Side-chain preferences of a minibinder against a Euryarchaeota nucleotidyltransferase

The starting design was a 70-residue minibinder that laid two helices across its target, a polymerase beta nucleotidyltransferase domain-containing protein from Euryarchaeota. Every structure and effect on binding described here came from computation, not experiment.

Target sequence: MAECRQDLILDHFREILPSIRAILLFGSRSMGYAAPESDIDLCLILNDGADRTAVYERMLLAPEGYDIVVYDEIPWYLRGGILERHCIVYAEDPGDLDFWLYKQRRIWSDMKPRQQKASAGDLLRRIGHS

Starting binder: HLSPEEKEAILQGFIAQTNIVKEIFNPIEEALWADPDIDDDELDRLGAESTRDFLRLLRDVKREFKAQLQ

On the binder's first helix, L11, F14, I15 and T18 gathered around target Y56, K22 paired with target E73, E29 hydrogen-bonded to the backbone of target W76, and W33 lay against target W108 and M111. On the second, T51, F54 and L55 covered target L78, R59 paired with target D67, and K62 bonded to the backbone of target A62 and Y66. Each variant was compared with the parent sequence, the best design up to that point, and all substitutions were in the binder.

The first variant combined W to F at position 33, D to E at 41 and K to R at 62. It was predicted to bind better and became the parent sequence. F33 lost a backbone hydrogen bond to target R114 but kept target W108 and M111 and added W76 and Y77, a largely aromatic setting suited to a phenyl ring. R62 extended lysine's backbone bonding to target M59, plausibly because a guanidinium group can reach several carbonyls. Position 41 had no lasting contact, and no substitution could be credited alone.

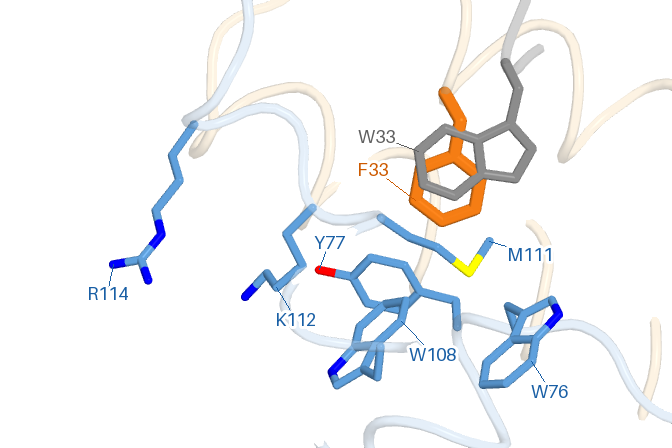
W to F at position 33, with the old side chain gray, the new one orange, and target residues including W76, Y77, W108 and M111 blue. Each close-up shows one of several predicted models, with close polar atoms joined by dashes; the text follows the consensus of the predictions, so the two can differ.

With L to N at position 11, D to E at 44, L to Q at 55 and R to V at 62, predicted affinity was far lower. The binder could not be placed reliably, leaving only the old contacts as clues. Polar amides replaced leucines that had met target Y56 and L78, and valine's side chain could not supply the hydrogen bonds of R62.

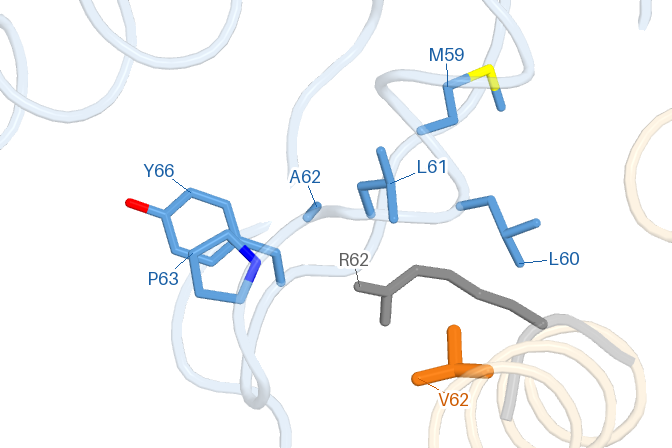
R to V at position 62, overlaid on the parent's pose near target M59, A62 and Y66.

Changing E to N at position 29, D to E at 35 and F to M at 54 left predicted affinity about the same, and the parent stayed. N29 lost the backbone bonds to target W76 and Y77, M54 kept target P75 but not I74, and position 35 remained unengaged. The binder shifted, and new salt bridges, from D40 to target R114 and R59 to target D39, may have compensated.

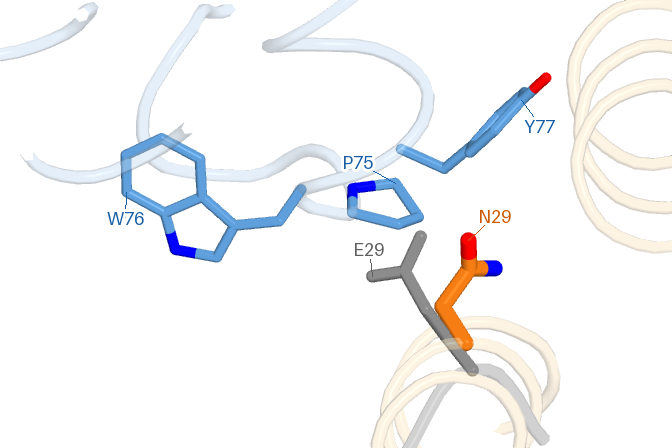
E to N at position 29, beside target P75, W76 and Y77.

A variant carrying F to I at position 14, E to W at 29, L to F at 55 and R to L at 59 was strongly disfavored by the calculation. No dependable model of the complex emerged. Possible costs included losing the R59 salt bridge to target D67 and placing a bulky indole where E29 had bonded to the target backbone.

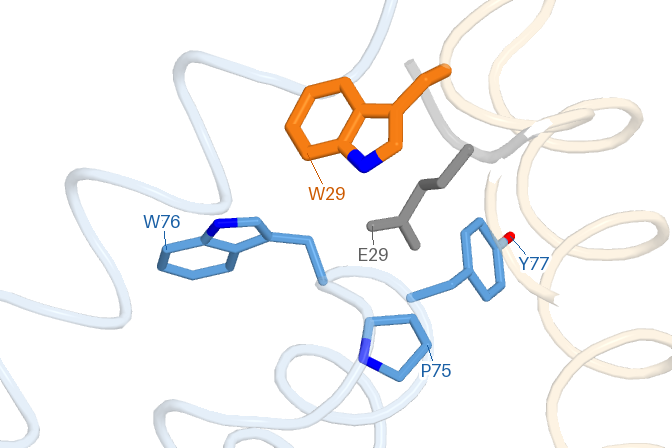
E to W at position 29, superimposed on the parent's pose by target P75, W76 and Y77.

For K to V at position 22, D to P at 44, F to S at 54 and R to V at 59, the predicted effect was large and negative. In a shifted pose, V59 touched target D67 without pairing charges, and P44 lost the hydrogen bond to target Y77. S54 gave up target I74, although V22 reached it. Proline may also have strained the second helix.

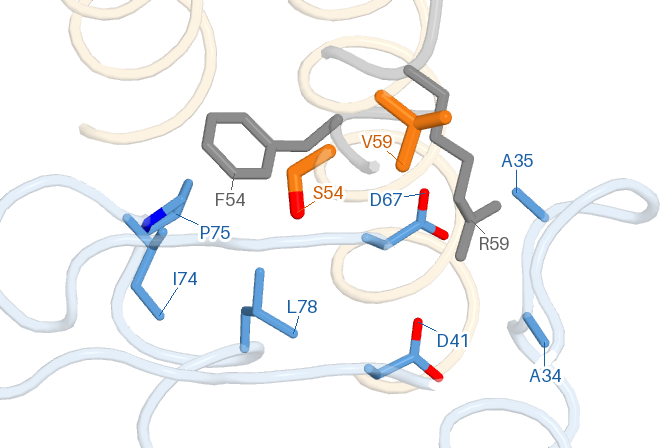
R to V at position 59 and F to S at 54, with target D67, I74, P75 and L78.

Substituting F to M at position 14, E to K at 29, D to E at 40 and L to M at 43 lowered predicted affinity sharply. M14 retained target Y56 and L60, but the binder moved and positions 40 and 43 disengaged. K29 lost the bonds to target W76 and Y77, probably because lysine's side chain cannot accept hydrogen bonds from backbone amides.

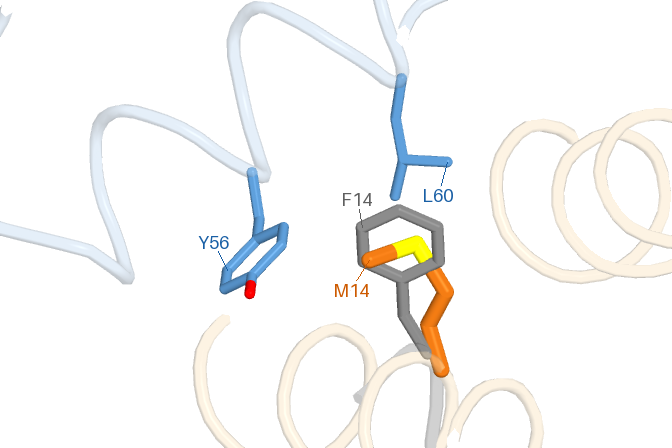
F to M at position 14 near target Y56 and L60, with the parent overlaid on the new pose.

The variant with E to Q at position 29, D to N at 35 and L to R at 55 was predicted to bind much worse. Its placement was uncertain. Binder L55 had rested against target Y33 and L78, so a charge there may have been hard to accommodate.

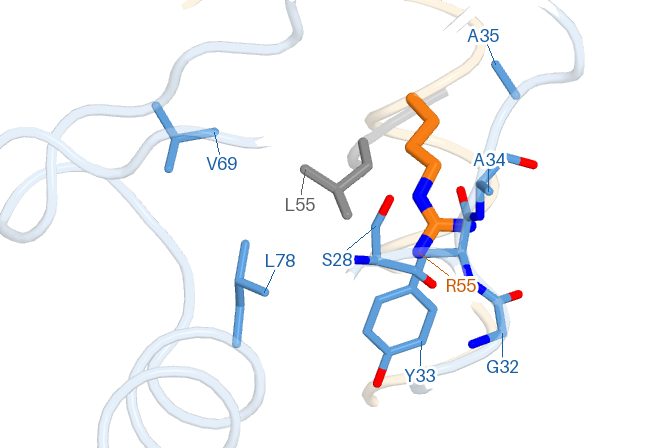
L to R at position 55, laid onto the parent's pose among target Y33, V69 and L78.

The calculation heavily disfavored T to Q at position 18, K to S at 22 and F to Y at 33 together. The binder repositioned, with Q18 only grazing target Y56 and M59, and S22 bonding to the backbone of target E73. Binder Y33 lost all of phenylalanine's contacts, perhaps because its hydroxyl fitted poorly near target W108 and M111.

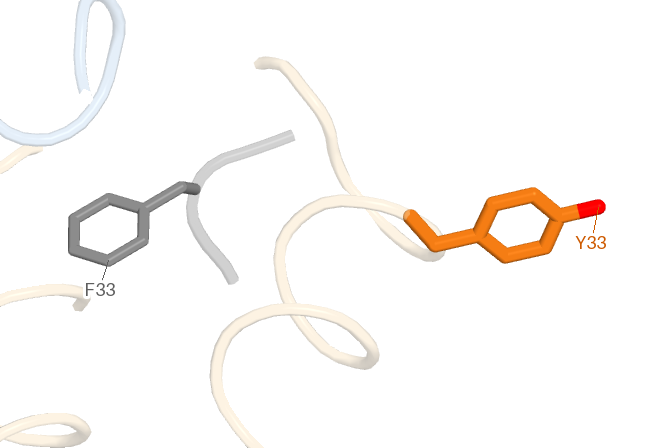
F to Y at position 33, with the parent overlaid on the new pose and no target residue near enough to draw.

Combining T to V at position 51, R to L at 59, R to M at 62 and R to Y at 63 gave far lower predicted affinity. No trustworthy pose resulted. The arginines had supplied salt bridges to target D67 and E37 and backbone bonds around target A62, which suggests that this polar region was poorly served by greasier side chains.

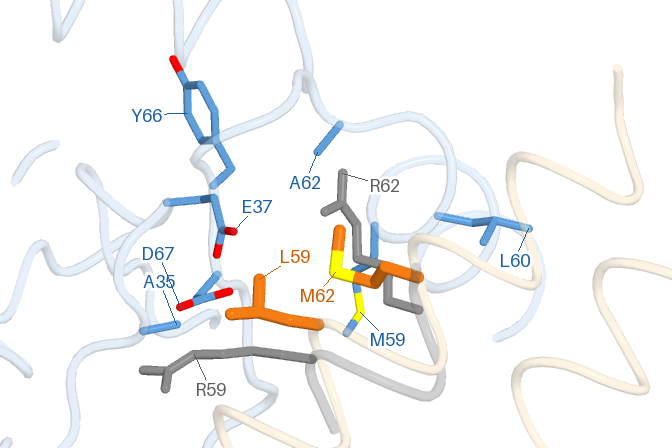
R to L at position 59 and R to M at 62, set on the parent's pose near target A62, Y66 and D67.

G to A at position 47, F to Y at 54 and R to L at 62 had a strongly negative predicted effect. The new contacts could not be established. Leucine removed arginine's hydrogen-bond donors, while tyrosine may have brought a hydroxyl against nonpolar target I74 and P75.

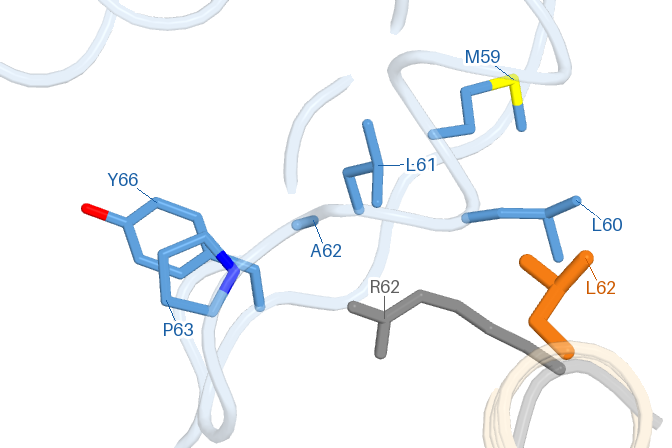
R to L at position 62, with target M59, A62 and Y66.

After I to N at position 38, A to I at 48 and K to I at 66, the design was predicted to bind worse. N38 lost a faint contact with target Q116, and I48 stayed against target Y33. I66 exchanged a hydrogen bond to the backbone of target A62 for nonpolar contact with target L60 and L61, possibly an unequal trade.

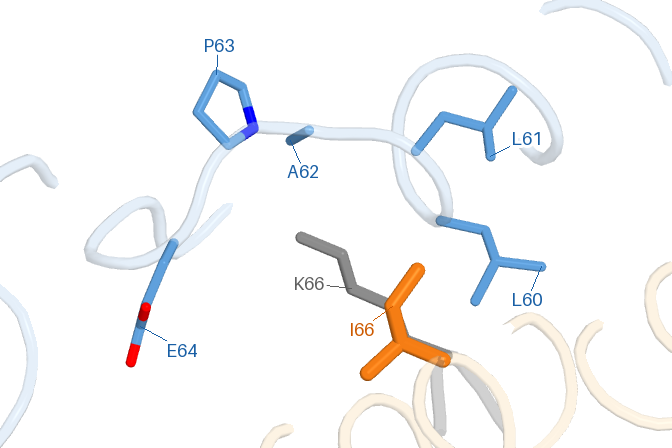
K to I at position 66, next to target L60, L61 and A62.

Predicted affinity was much lower with E to F at position 29, D to W at 40, R to F at 62 and R to H at 63. In an altered pose, F29 met target P75, W40 met target K112, and F62 met target M59 and L60. That packing apparently could not replace the backbone bonds from positions 29 and 62 or the R63 salt bridge to target E37.

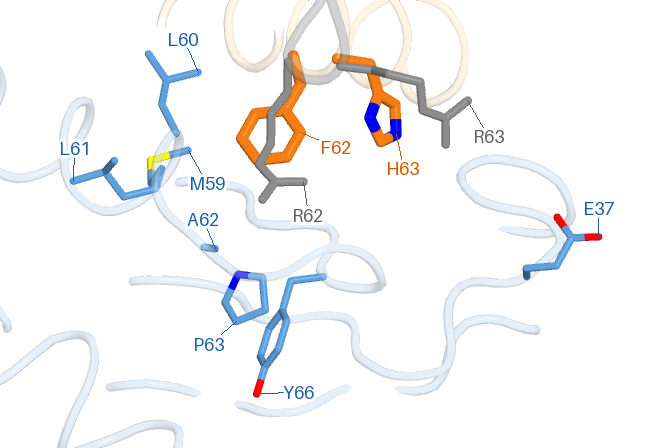
R to F at position 62 and R to H at 63, with target E37, M59, L60 and A62.

E to A at position 5, T to N at 18 and P to E at 36 were roughly neutral in the calculation and were not kept. Positions 5 and 36 lay outside the interface, and N18 contacted target Y56 as threonine had.

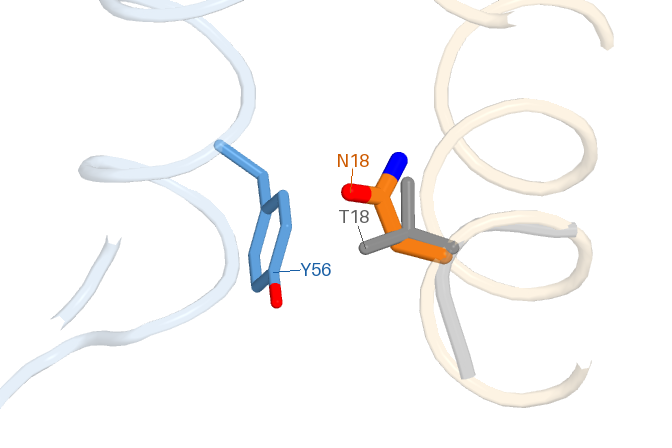
T to N at position 18, beside target Y56.

A variant carrying F to Y at position 25, E to D at 29, G to L at 47 and E to S at 64 was favored by the calculation and became the parent sequence. The shorter D29 preserved the backbone bonds to target W76 and Y77, and L47 settled against that tyrosine, which glycine had hardly reached. Y25 brushed target P75, while S64 stayed unengaged. Elsewhere, binder K22 gained a hydrogen bond to target Y56, and N26 to the backbone of target E73. A closer fit seems plausible, but the substitutions were not tested separately.

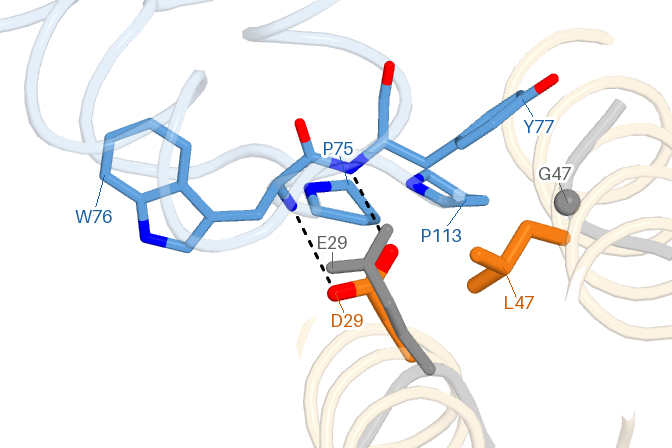
E to D at position 29 and G to L at 47, with target P75, W76, Y77 and P113.

The predicted effect of L to Y at position 11, D to Q at 29, D to E at 40 and L to E at 69 was strongly negative. Q29 kept its backbone bonds, but E40 retained only a light touch on target R114 where aspartate had engaged target P113 through Q115. E69 left target L60. Y11 still met target Y56, though binder I15 and T18 lost it as the pose changed, perhaps displaced by the larger ring.

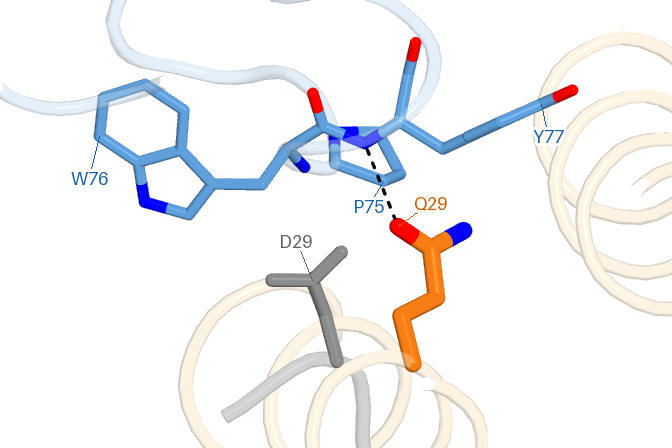
D to Q at position 29, near target P75, W76 and Y77.

With I to V at position 10, K to L at 22, R to Q at 62 and F to V at 65, predicted affinity was lower. The binder shifted, and L22 gained nonpolar contacts at the expense of bonds to target Y56 and E73. Q62 bonded to the backbone of target I68 in place of arginine's wider network. V10 lost touch with target L60, while V65 leaned on it.

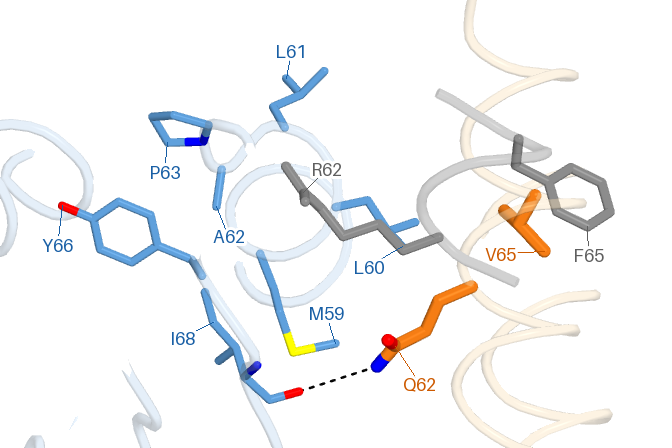
R to Q at position 62 and F to V at 65, with target L60, A62, Y66 and I68.

Changing I to N at position 10, Q to A at 12, L to H at 47 and F to I at 65 gave a design predicted to bind worse. H47 still met target Y77 and I65 engaged target L60, so the substituted residues offered little explanation. Binder D40 and D44 both lost target P113, a possible indirect cost.

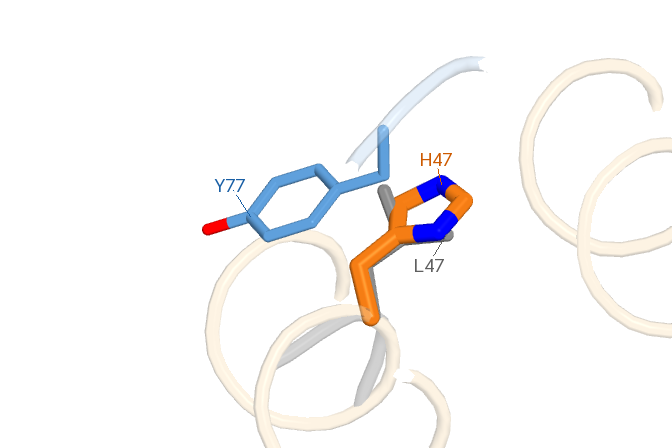
L to H at position 47 beside target Y77, with the parent overlaid on the new pose.

The best design overall carried Y25, D29, F33, E41, L47, R62 and S64, and was predicted to bind far better than the start, with a confidently modelled interface.

Final binder: HLSPEEKEAILQGFIAQTNIVKEIYNPIDEALFADPDIDDEELDRLLAESTRDFLRLLRDVRRSFKAQLQ

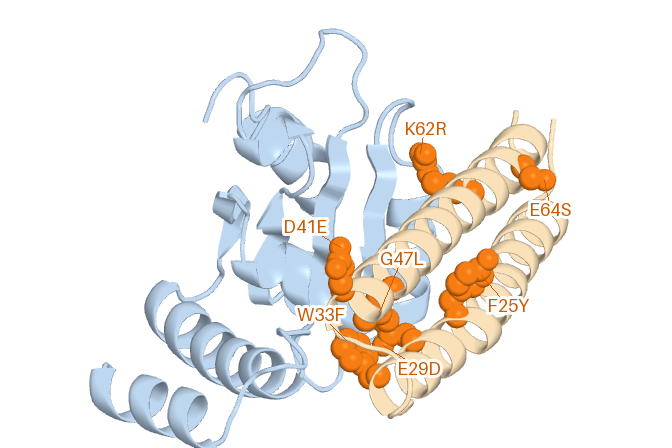
The final complex, with the target pale blue, the binder pale orange and side chains that differ from the start as orange spheres.

Because substitutions came in groups, preferences at single positions remain inferences. The predictions favored nonpolar binder residues over the target's hydrophobic patches: L11, F14, I15 and L69 around target Y56 and L60, F33 against target W108 and M111, L47 on target Y77, and F54 and L55 over target L78. Variants with asparagine at 18 or methionine at 54 were tolerated.

Around that packing, the predictions favored specific polar partners: K22 for target E73, R59 for target D39 and D67, and R62 and K66 for the backbone around target A62. They also favored an acid at 29 for the backbone of target W76 and Y77, though asparagine was tolerated, along with N26 for the backbone of target E73, D40 for that of target R114, and D44 for target Y77. They disfavored variants that put hydrophobic residues in place of the basic ones at 22, 59, 62 or 66, an aromatic residue or lysine at 29, a hydroxyl at 33 or 54, or a polar side chain at 11, 55 or 69.